# Nanobody edits against a class I tRNA ligase family protein

The target was a class I tRNA ligase family protein from Selenomonadaceae, possibly a single domain of it. The site was a largely hydrophobic surface of helices and adjoining loops.

Target sequence: EINLGQDGNFSRDALIQRINSDLANDLGNLLHRTLNMTIKFQDGVLLAPEGESEVDKSLKVDAKETVDFFKKNMQDMQLSATIKKVWAFISRANKYIDETTPWALAKDPAKKQELANVMYNLAESLRVISVLISPFMPVTAGRIWKQLNLPQAFKDVQIEDIESWGGVPAGLKVGEPEQLFPRIEVEKEEAEKPARRQSRRKLPSRRKQRRKKKCRA

Starting nanobody: QVQLQESGGGVVGPGGSLRLACAFSGRIGRGWILAWFRQTPGEERDFVAAIMWSFNLTSYGDFVEGRFTITRDNAKNTVNLQMNFLKPEDTADYYCAAIRFGANLRLLFYWGQGTQVTVSS

Structure prediction before any mutation:
Amino acid sequence: EINLGQDGNFSRDALIQRINSDLANDLGNLLHRTLNMTIKFQDGVLLAPEGESEVDKSLKVDAKETVDFFKKNMQDMQLSATIKKVWAFISRANKYIDETTPWALAKDPAKKQELANVMYNLAESLRVISVLISPFMPVTAGRIWKQLNLPQAFKDVQIEDIESWGGVPAGLKVGEPEQLFPRIEVEKEEAEKPARRQSRRKLPSRRKQRRKKKCRA
Amino acid sequence: QVQLQESGGGVVGPGGSLRLACAFSGRIGRGWILAWFRQTPGEERDFVAAIMWSFNLTSYGDFVEGRFTITRDNAKNTVNLQMNFLKPEDTADYYCAAIRFGANLRLLFYWGQGTQVTVSS
Repeated sequence: EINLGQDGNFSRDALIQRINSDLANDLGNLLHRTLNMTIKFQDGVLLAPEGESEVDKSLKVDAKETVDFFKKNMQDMQLSATIKKVWAFISRANKYIDETTPWALAKDPAKKQELANVMYNLAESLRVISVLISPFMPVTAGRIWKQLNLPQAFKDVQIEDIESWGGVPAGLKVGEPEQLFPRIEVEKEEAEKPARRQSRRKLPSRRKQRRKKKCRA
Repeated sequence: QVQLQESGGGVVGPGGSLRLACAFSGRIGRGWILAWFRQTPGEERDFVAAIMWSFNLTSYGDFVEGRFTITRDNAKNTVNLQMNFLKPEDTADYYCAAIRFGANLRLLFYWGQGTQVTVSS
């Protein structure tokens, strides 16, 4: 295992295997839920946010921490740590949906602004996530960008564009939902007759004695 | 497929400079890291420098101590390593690498054949 940087942990097997299935599930779920709920509850329009709840503040703090972590740790090519941090934010955004219950907000006309805030914050989370994953998954990031229908050309986006919350234009109409990870796994699986290459998965490698401690940093 | 060819190695005195170039073919762009490693006989390859295509983020091994600079030239499809203030300890075979994330985020390494750098008086 070998990293780019001082600890030399840049390993093909250790870095990615565990993250991959979780990424596909969590990220696809977040995008799917956000787009479908925006379409269903707000006719596809991301309304202007006004004010914020404590849960909204918590999400925004986590986003800022994730962006700051990315900038600091990518300077040393800490790819695994950075990917794990972005994953944690994706997971946090999914939990934010469960905490704010947009389906319940949508049933109450008095909660229209609160619903608008939640849907905006979810779209904004996806904007941030797409930029943060673009160095690793540029096709996927581009698909997220397109489905949010963001006006800035994805090729022109810089890390500085996500340092402040609120980059999604109010009034933006989201695009049509598409599967984020279509059938790619089928073509790859057929090439190796599965009993063979799911290498790291067939062992309990990550349950315990991972080299840990050393640098709890 | 991606192919990498290093050039620019040679012999130089202590304190001197060399510029290594790595010409790459194939589609390299977003999703890729371009890097230099070095190896002395009997040892493992040491990380020297890397540049991530996205955002042009760079990283250097500790022993570089600000003496080397990695850059890329999109028009020429090269990644370059400017090495200044060379020391005898920098003598090694230098390898260019292209690294990308596969569909399941596995890292895929593509290596060049290497170019020798010798620092001696």

Residues were numbered sequentially along each chain. All structures and outcomes here were computed, and none was measured.

## CDR3 and the CDR2 contact with target Met74

Trial 1 was Leu105Tyr + Phe109Gly, in CDR3. Leu105 had packed against target Ile16, Phe136 and Met137, and Phe109 against target Phe10. The pair was predicted to weaken binding greatly. No reliable pose emerged. Crowding by tyrosine or loss of the Phe109 ring could each have been responsible.

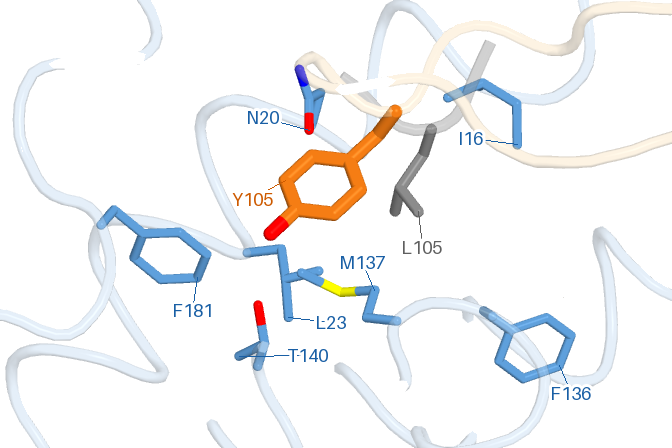
Leu105Tyr overlaid on the earlier pose near target Ile16, Phe136 and Met137, with the old side chain gray, the new one orange and target residues blue. Here and below, any dashes link polar atoms that lie close in one sampled model; a bond that most other predictions lack is treated as absent in the text.

Trial 2, Leu105Ile + Phe109Leu, changed the same residues, with the same starting contacts. Predicted binding was much weaker than that of the starting design. The variant could not be placed with confidence, suggesting that hydrophobicity alone was insufficient at one or both positions.

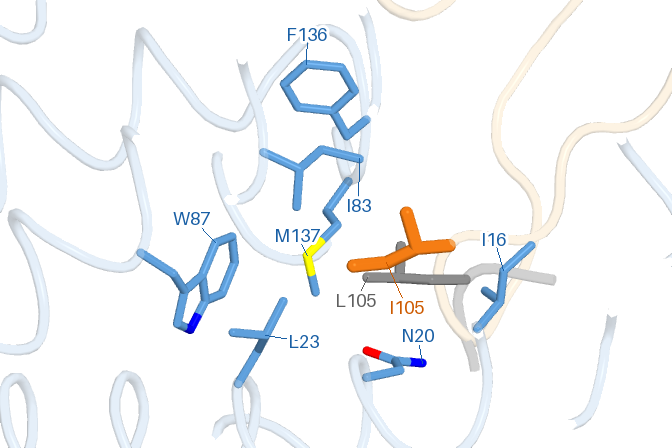
Leu105Ile near target Ile16, Phe136 and Met137.

Trial 3 made Leu57Ile in CDR2, where leucine had rested on target Met74. Computationally, the variant bound more favorably than the start, and it became the best design so far. Ile57 kept Met74, while a shift in pose brought binder Ala50 onto target Met77 and separated binder Arg106 from the like-charged target Arg12. Some packing was lost elsewhere, but isoleucine's shape may have seated the binder better.

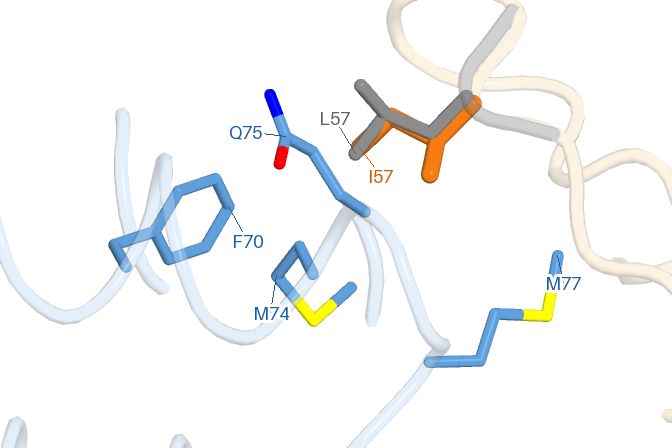
Leu57Ile beside target Phe70, Met74, Gln75 and Met77.

Trial 4 introduced Ala103Pro in CDR3, where alanine had only grazed target Arg216. Against the best design so far, the variant was predicted to bind more weakly. Pro103 brushed target Asn20, and binder Ser59 traded target Asp76 for Gln75 as the pose moved. The contacts offered no clear explanation.

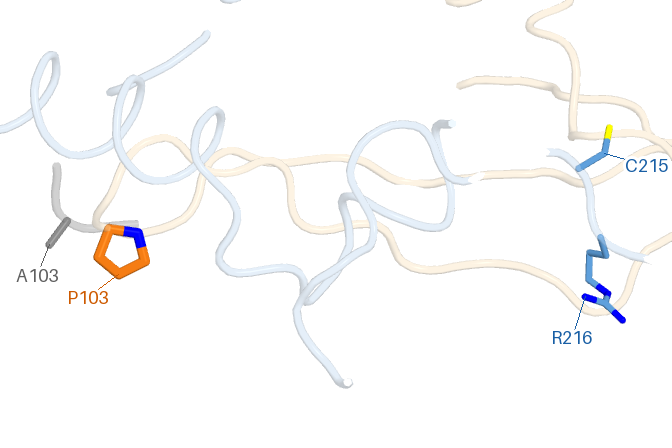
Ala103Pro near target Cys215 and Arg216.

Trial 5 was Phe101Tyr + Leu108Val, both in CDR3. Phe101 had packed on target Leu79 and Phe136, while Leu108 had no lasting contact. The pair amounted to a large downgrade in predicted binding. Tyr101 kept both partners and reached target Ile83, which binder Leu105 lost, and Val108 stayed clear of the target. A hydroxyl may have been costly in this nonpolar patch, though valine could also have disturbed the loop.

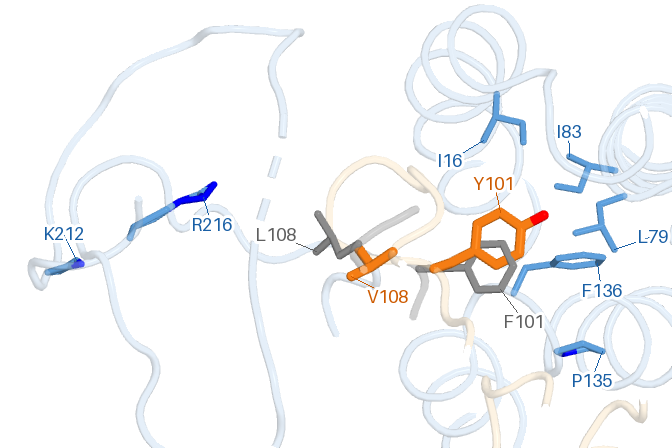
Phe101Tyr + Leu108Val with target Leu79, Ile83 and Phe136.

## Position 52 and the contact with target Phe10

Trial 6 made Met52Leu in CDR2, where methionine had touched target Met74 and Pro135. The edit had essentially no effect on predicted binding and was not kept. Leu52 held only Pro135, but binder Ile57 gained target Gln75 and binder Trp111 gained target Ile2, perhaps offsetting the loss.

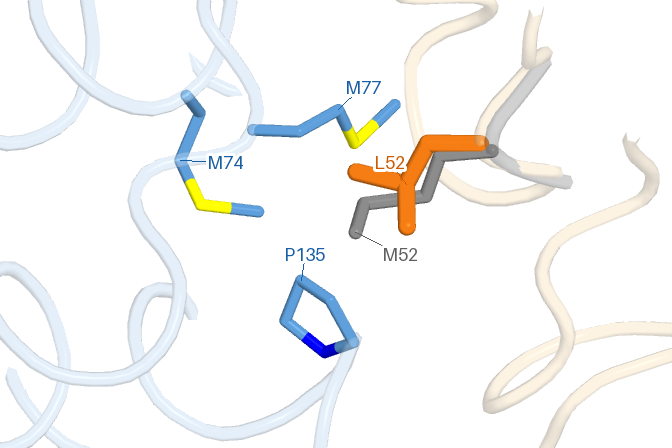
Met52Leu near target Met74, Met77 and Pro135, with the old binder overlaid on the new pose.

Trial 7, Leu107Asp, replaced a CDR3 leucine that had lain against target Phe10. Modelled binding was far weaker than that of the best design so far. No dependable pose was found. A carboxylate probably paid to shed water while offering the aromatic ring little in return.

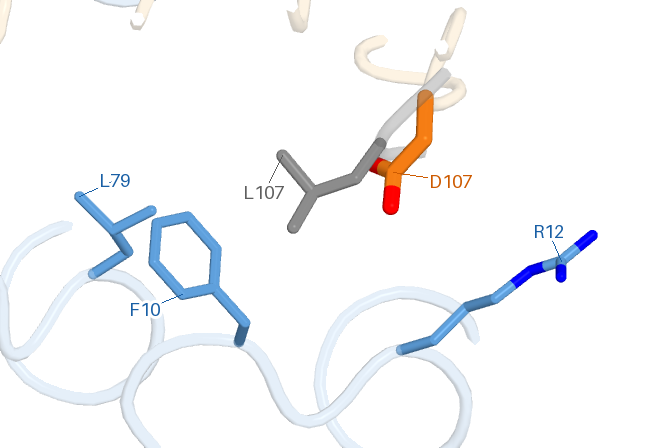
Leu107Asp overlaid on the earlier pose near target Phe10, Arg12 and Leu79.

Trial 8 tried Met52Phe, again replacing the methionine on target Met74 and Pro135. The variant was computed to bind more favorably and became the best design so far, retaining Ile57. Phe52 left Pro135 and spanned target Met74, Met77 and Leu79, while binder Ser59 gained a hydrogen bond to the backbone of target Gln75. The broad ring seemed to cover this hydrophobic patch better than methionine or leucine had.

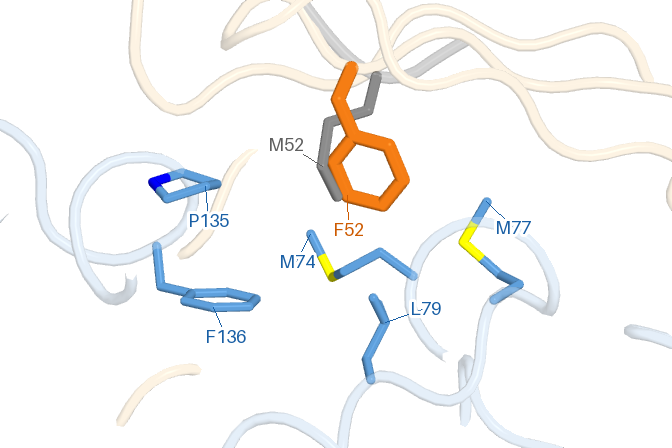
Met52Phe among target Met74, Met77, Leu79 and Pro135.

## Around the target helices

Trial 9 made Ile57Ser, at a residue that by then packed on target Phe70, Met74 and Gln75. Relative to the best design so far, the variant was expected to bind much more weakly. It lacked a credible pose. Small, polar serine presumably could not supply the packing that leucine and isoleucine had provided.

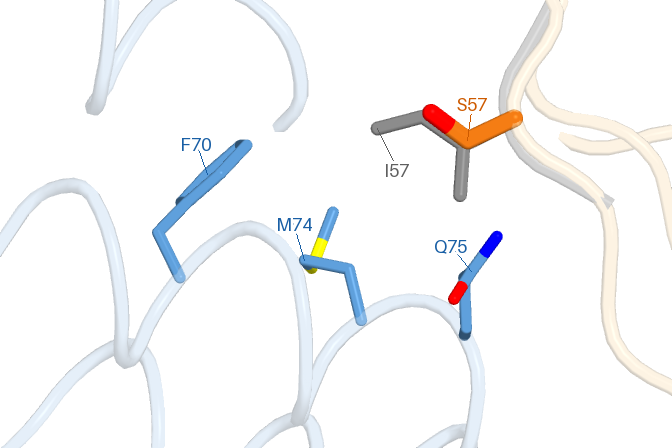
Ile57Ser overlaid on the earlier pose beside target Phe70, Met74 and Gln75.

Trial 10 was Phe101Ile + Leu108Val. Phe101 still lay on target Leu79 and Phe136, and Leu108 had no steady partner. The combination was a downgrade in predicted binding. Ile101 kept only Phe136, and Val108 skimmed target Glu1. Binder Arg106 gained a salt bridge to target Asp13, but hydrogen bonds to target Asn3 and Asn20 disappeared. Reduced coverage at 101 was a plausible cause, although Leu108Val was never tested alone.

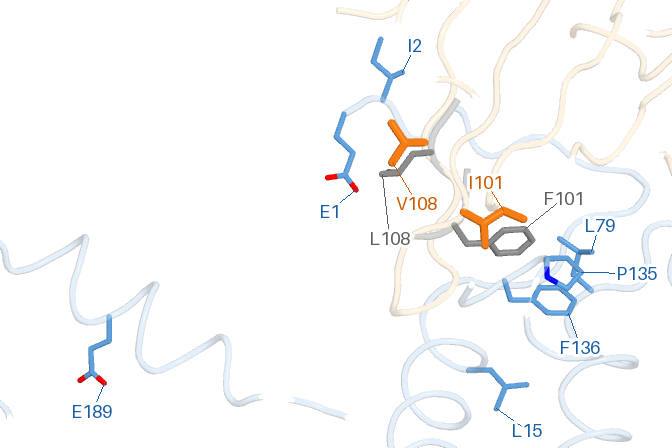
Phe101Ile + Leu108Val with target Glu1, Leu79 and Phe136.

Trial 11 combined Ser59Trp + Leu105Ile. Ser59 had hydrogen bonded to the backbone of target Gln75 and touched Gln75 and Met77, while Leu105 had packed on target Ile83 and Met137. The edits sharply weakened predicted binding. No trustworthy pose remained. Tryptophan may have been too bulky, but the two effects could not be separated here.

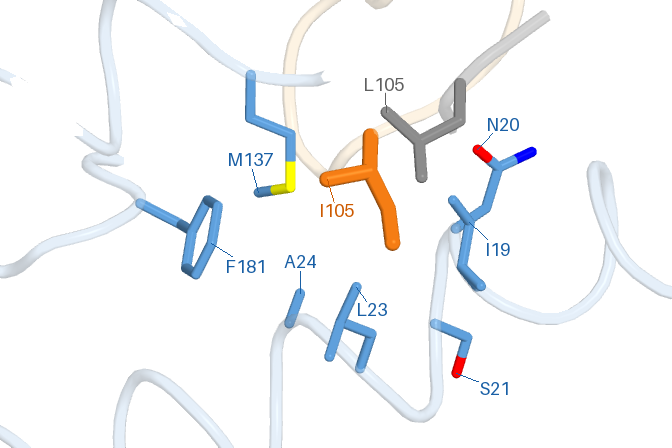
Leu105Ile near target Ile19, Asn20, Leu23 and Met137.

Trial 12 isolated Leu105Ile, replacing the leucine on target Ile83 and Met137. Computed binding was weaker than that of the best design so far. Ile105 kept Met137 but exchanged Ile83 for target Asn20, so branching next to the backbone may have fitted poorly. The smaller loss suggested that Ser59Trp had added to the damage in trial 11.

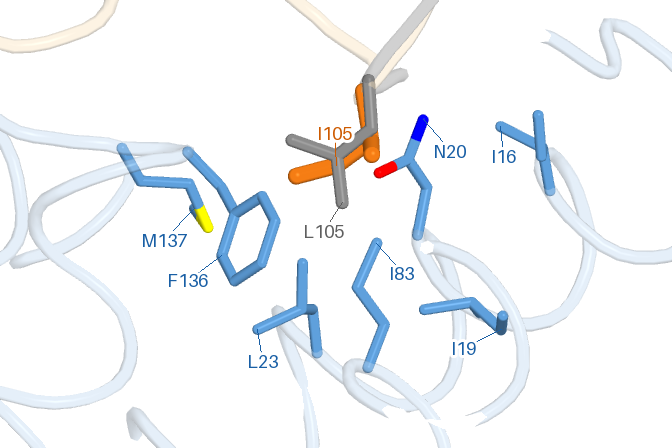
Leu105Ile among target Asn20, Ile83 and Met137.

## The rim and the CDR2 and CDR3 contacts

Trial 13 was Trp32Phe + Arg106Glu, in CDR1 and CDR3 respectively, and neither old residue had a persistent target contact. The modelled variant bound more favorably and became the best design so far, retaining Phe52 and Ile57. Phe32 remained out of contact, Glu106 just brushed target Ile16, and binder Phe47 lost a backbone hydrogen bond to target Asn3. These contacts did not explain the gain. A negative charge near target Arg12 might have helped, but neither edit was isolated.

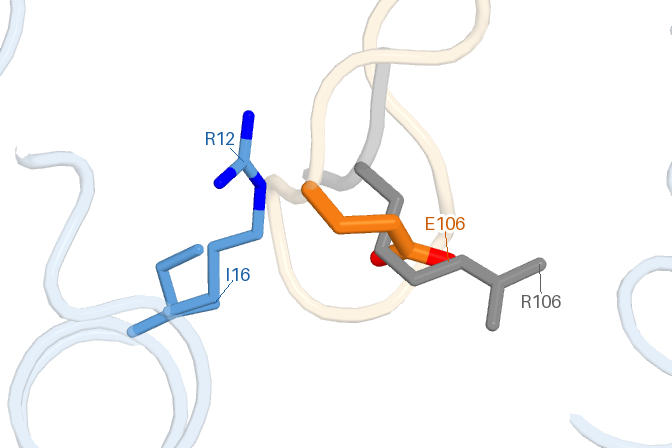
Arg106Glu near target Arg12 and Ile16.

Trial 14 made Ser59Tyr, where serine had bonded to the backbone of target Gln75 and touched Met77. Against the best design so far, the variant was predicted to bind far more weakly. Its placement was uncertain. As with tryptophan, a large ring probably could not fit where serine had approached the target backbone so closely.

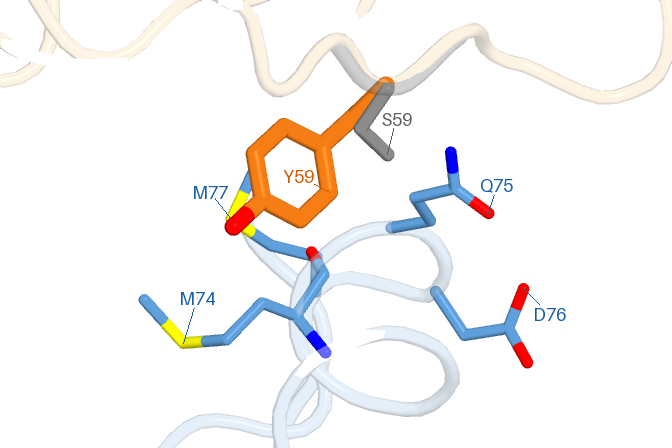
Ser59Tyr overlaid on the earlier pose beside target Gln75, Asp76 and Met77.

Trial 15, Leu105Val, shortened the leucine then packing on target Ile83. This was a major downgrade in modelled binding. Val105 lost Ile83 and made only glancing contact with target Ile16 and Gln17. It branched early like isoleucine and was smaller still, which could explain the larger loss.

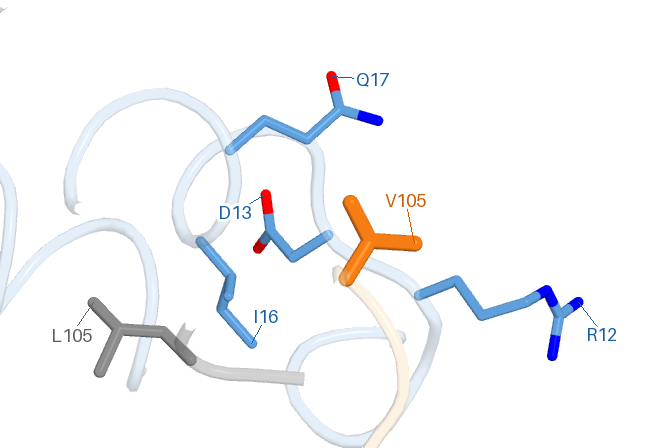
Leu105Val near target Ile16 and Gln17, with the old binder overlaid on the new pose.

Trial 16 was Ala103Pro + Asn104Asp. Ala103 had lightly touched target Asn20 and Val186, and Asn104 had grazed target Ile16 and Asn20. The pair left predicted binding about unchanged and was not kept. Pro103 made no steady contact, and Asp104 skimmed target Ile16 and Ile19. Both positions seemed peripheral, and it was unclear whether Asp104 or the intervening edits had offset proline's earlier cost.

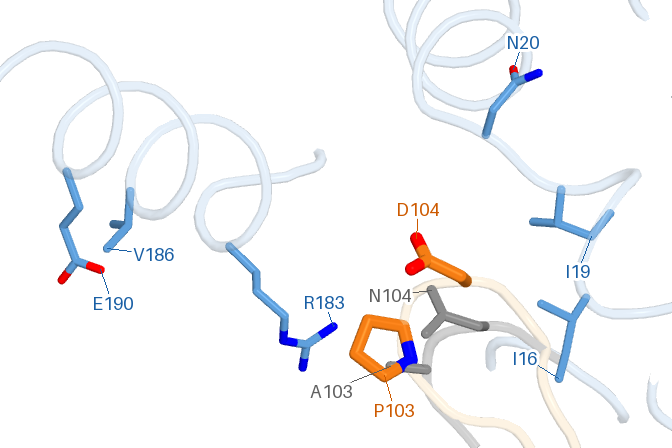
Ala103Pro + Asn104Asp near target Ile16, Ile19, Asn20 and Val186.

Trial 17 made Phe55Ser in CDR2, where the ring had nestled among target Phe70, Val131, Pro135, Gln158 and Ile159. Expected binding was far below that of the best design so far. No convincing pose was obtained, most likely because serine left this largely hydrophobic pocket empty.

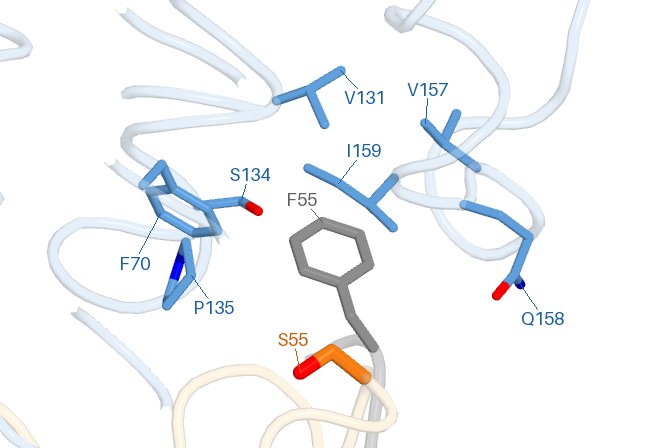
Phe55Ser overlaid on the earlier pose among target Phe70, Val131, Pro135, Gln158 and Ile159.

## What the target wanted from a binder

The best design overall came from trial 13 and carried Trp32Phe + Met52Phe + Leu57Ile + Arg106Glu. It had a confidently modelled interface and was predicted to bind far better than the start.

Final nanobody: QVQLQESGGGVVGPGGSLRLACAFSGRIGRGFILAWFRQTPGEERDFVAAIFWSFNITSYGDFVEGRFTITRDNAKNTVNLQMNFLKPEDTADYYCAAIRFGANLELLFYWGQGTQVTVSS

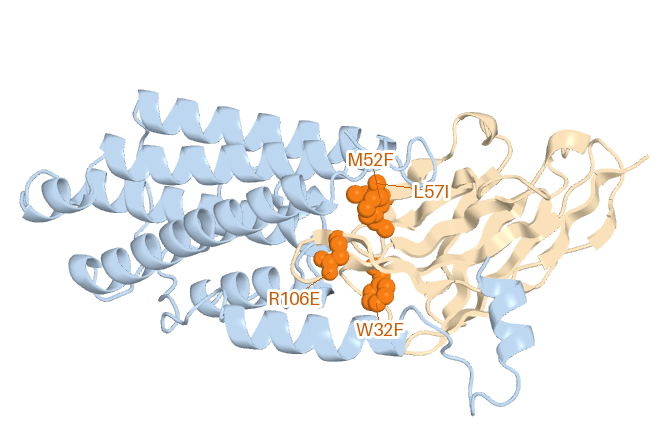
The final complex, with the target pale blue, the binder pale orange and side chains that differ from the start as orange spheres.

The predictions favored well-fitted hydrophobic side chains. In CDR2, these were Phe52 across target Met74, Met77 and Leu79, Phe55 in the pocket by target Phe70 and Pro135, and Ile57 on target Phe70, Met74 and Gln75. In CDR3, they were Leu105 on target Ile83, Leu107 on target Phe10 and, less certainly, Phe101 on target Leu79 and Phe136.

A small serine suited binder position 59, bonding to the backbone of target Gln75. Binder Arg30 hydrogen bonded to target Ser134 and the backbones of Phe154 and Val157, and framework Phe37 and Phe47 covered target Leu4, though these three binder residues were never varied. Phe32 and Glu106 were supported only as a pair.

The predictions argued against small polar or charged residues at binder positions 55, 57 and 107, large rings at 59, and isoleucine or valine in place of Leu105.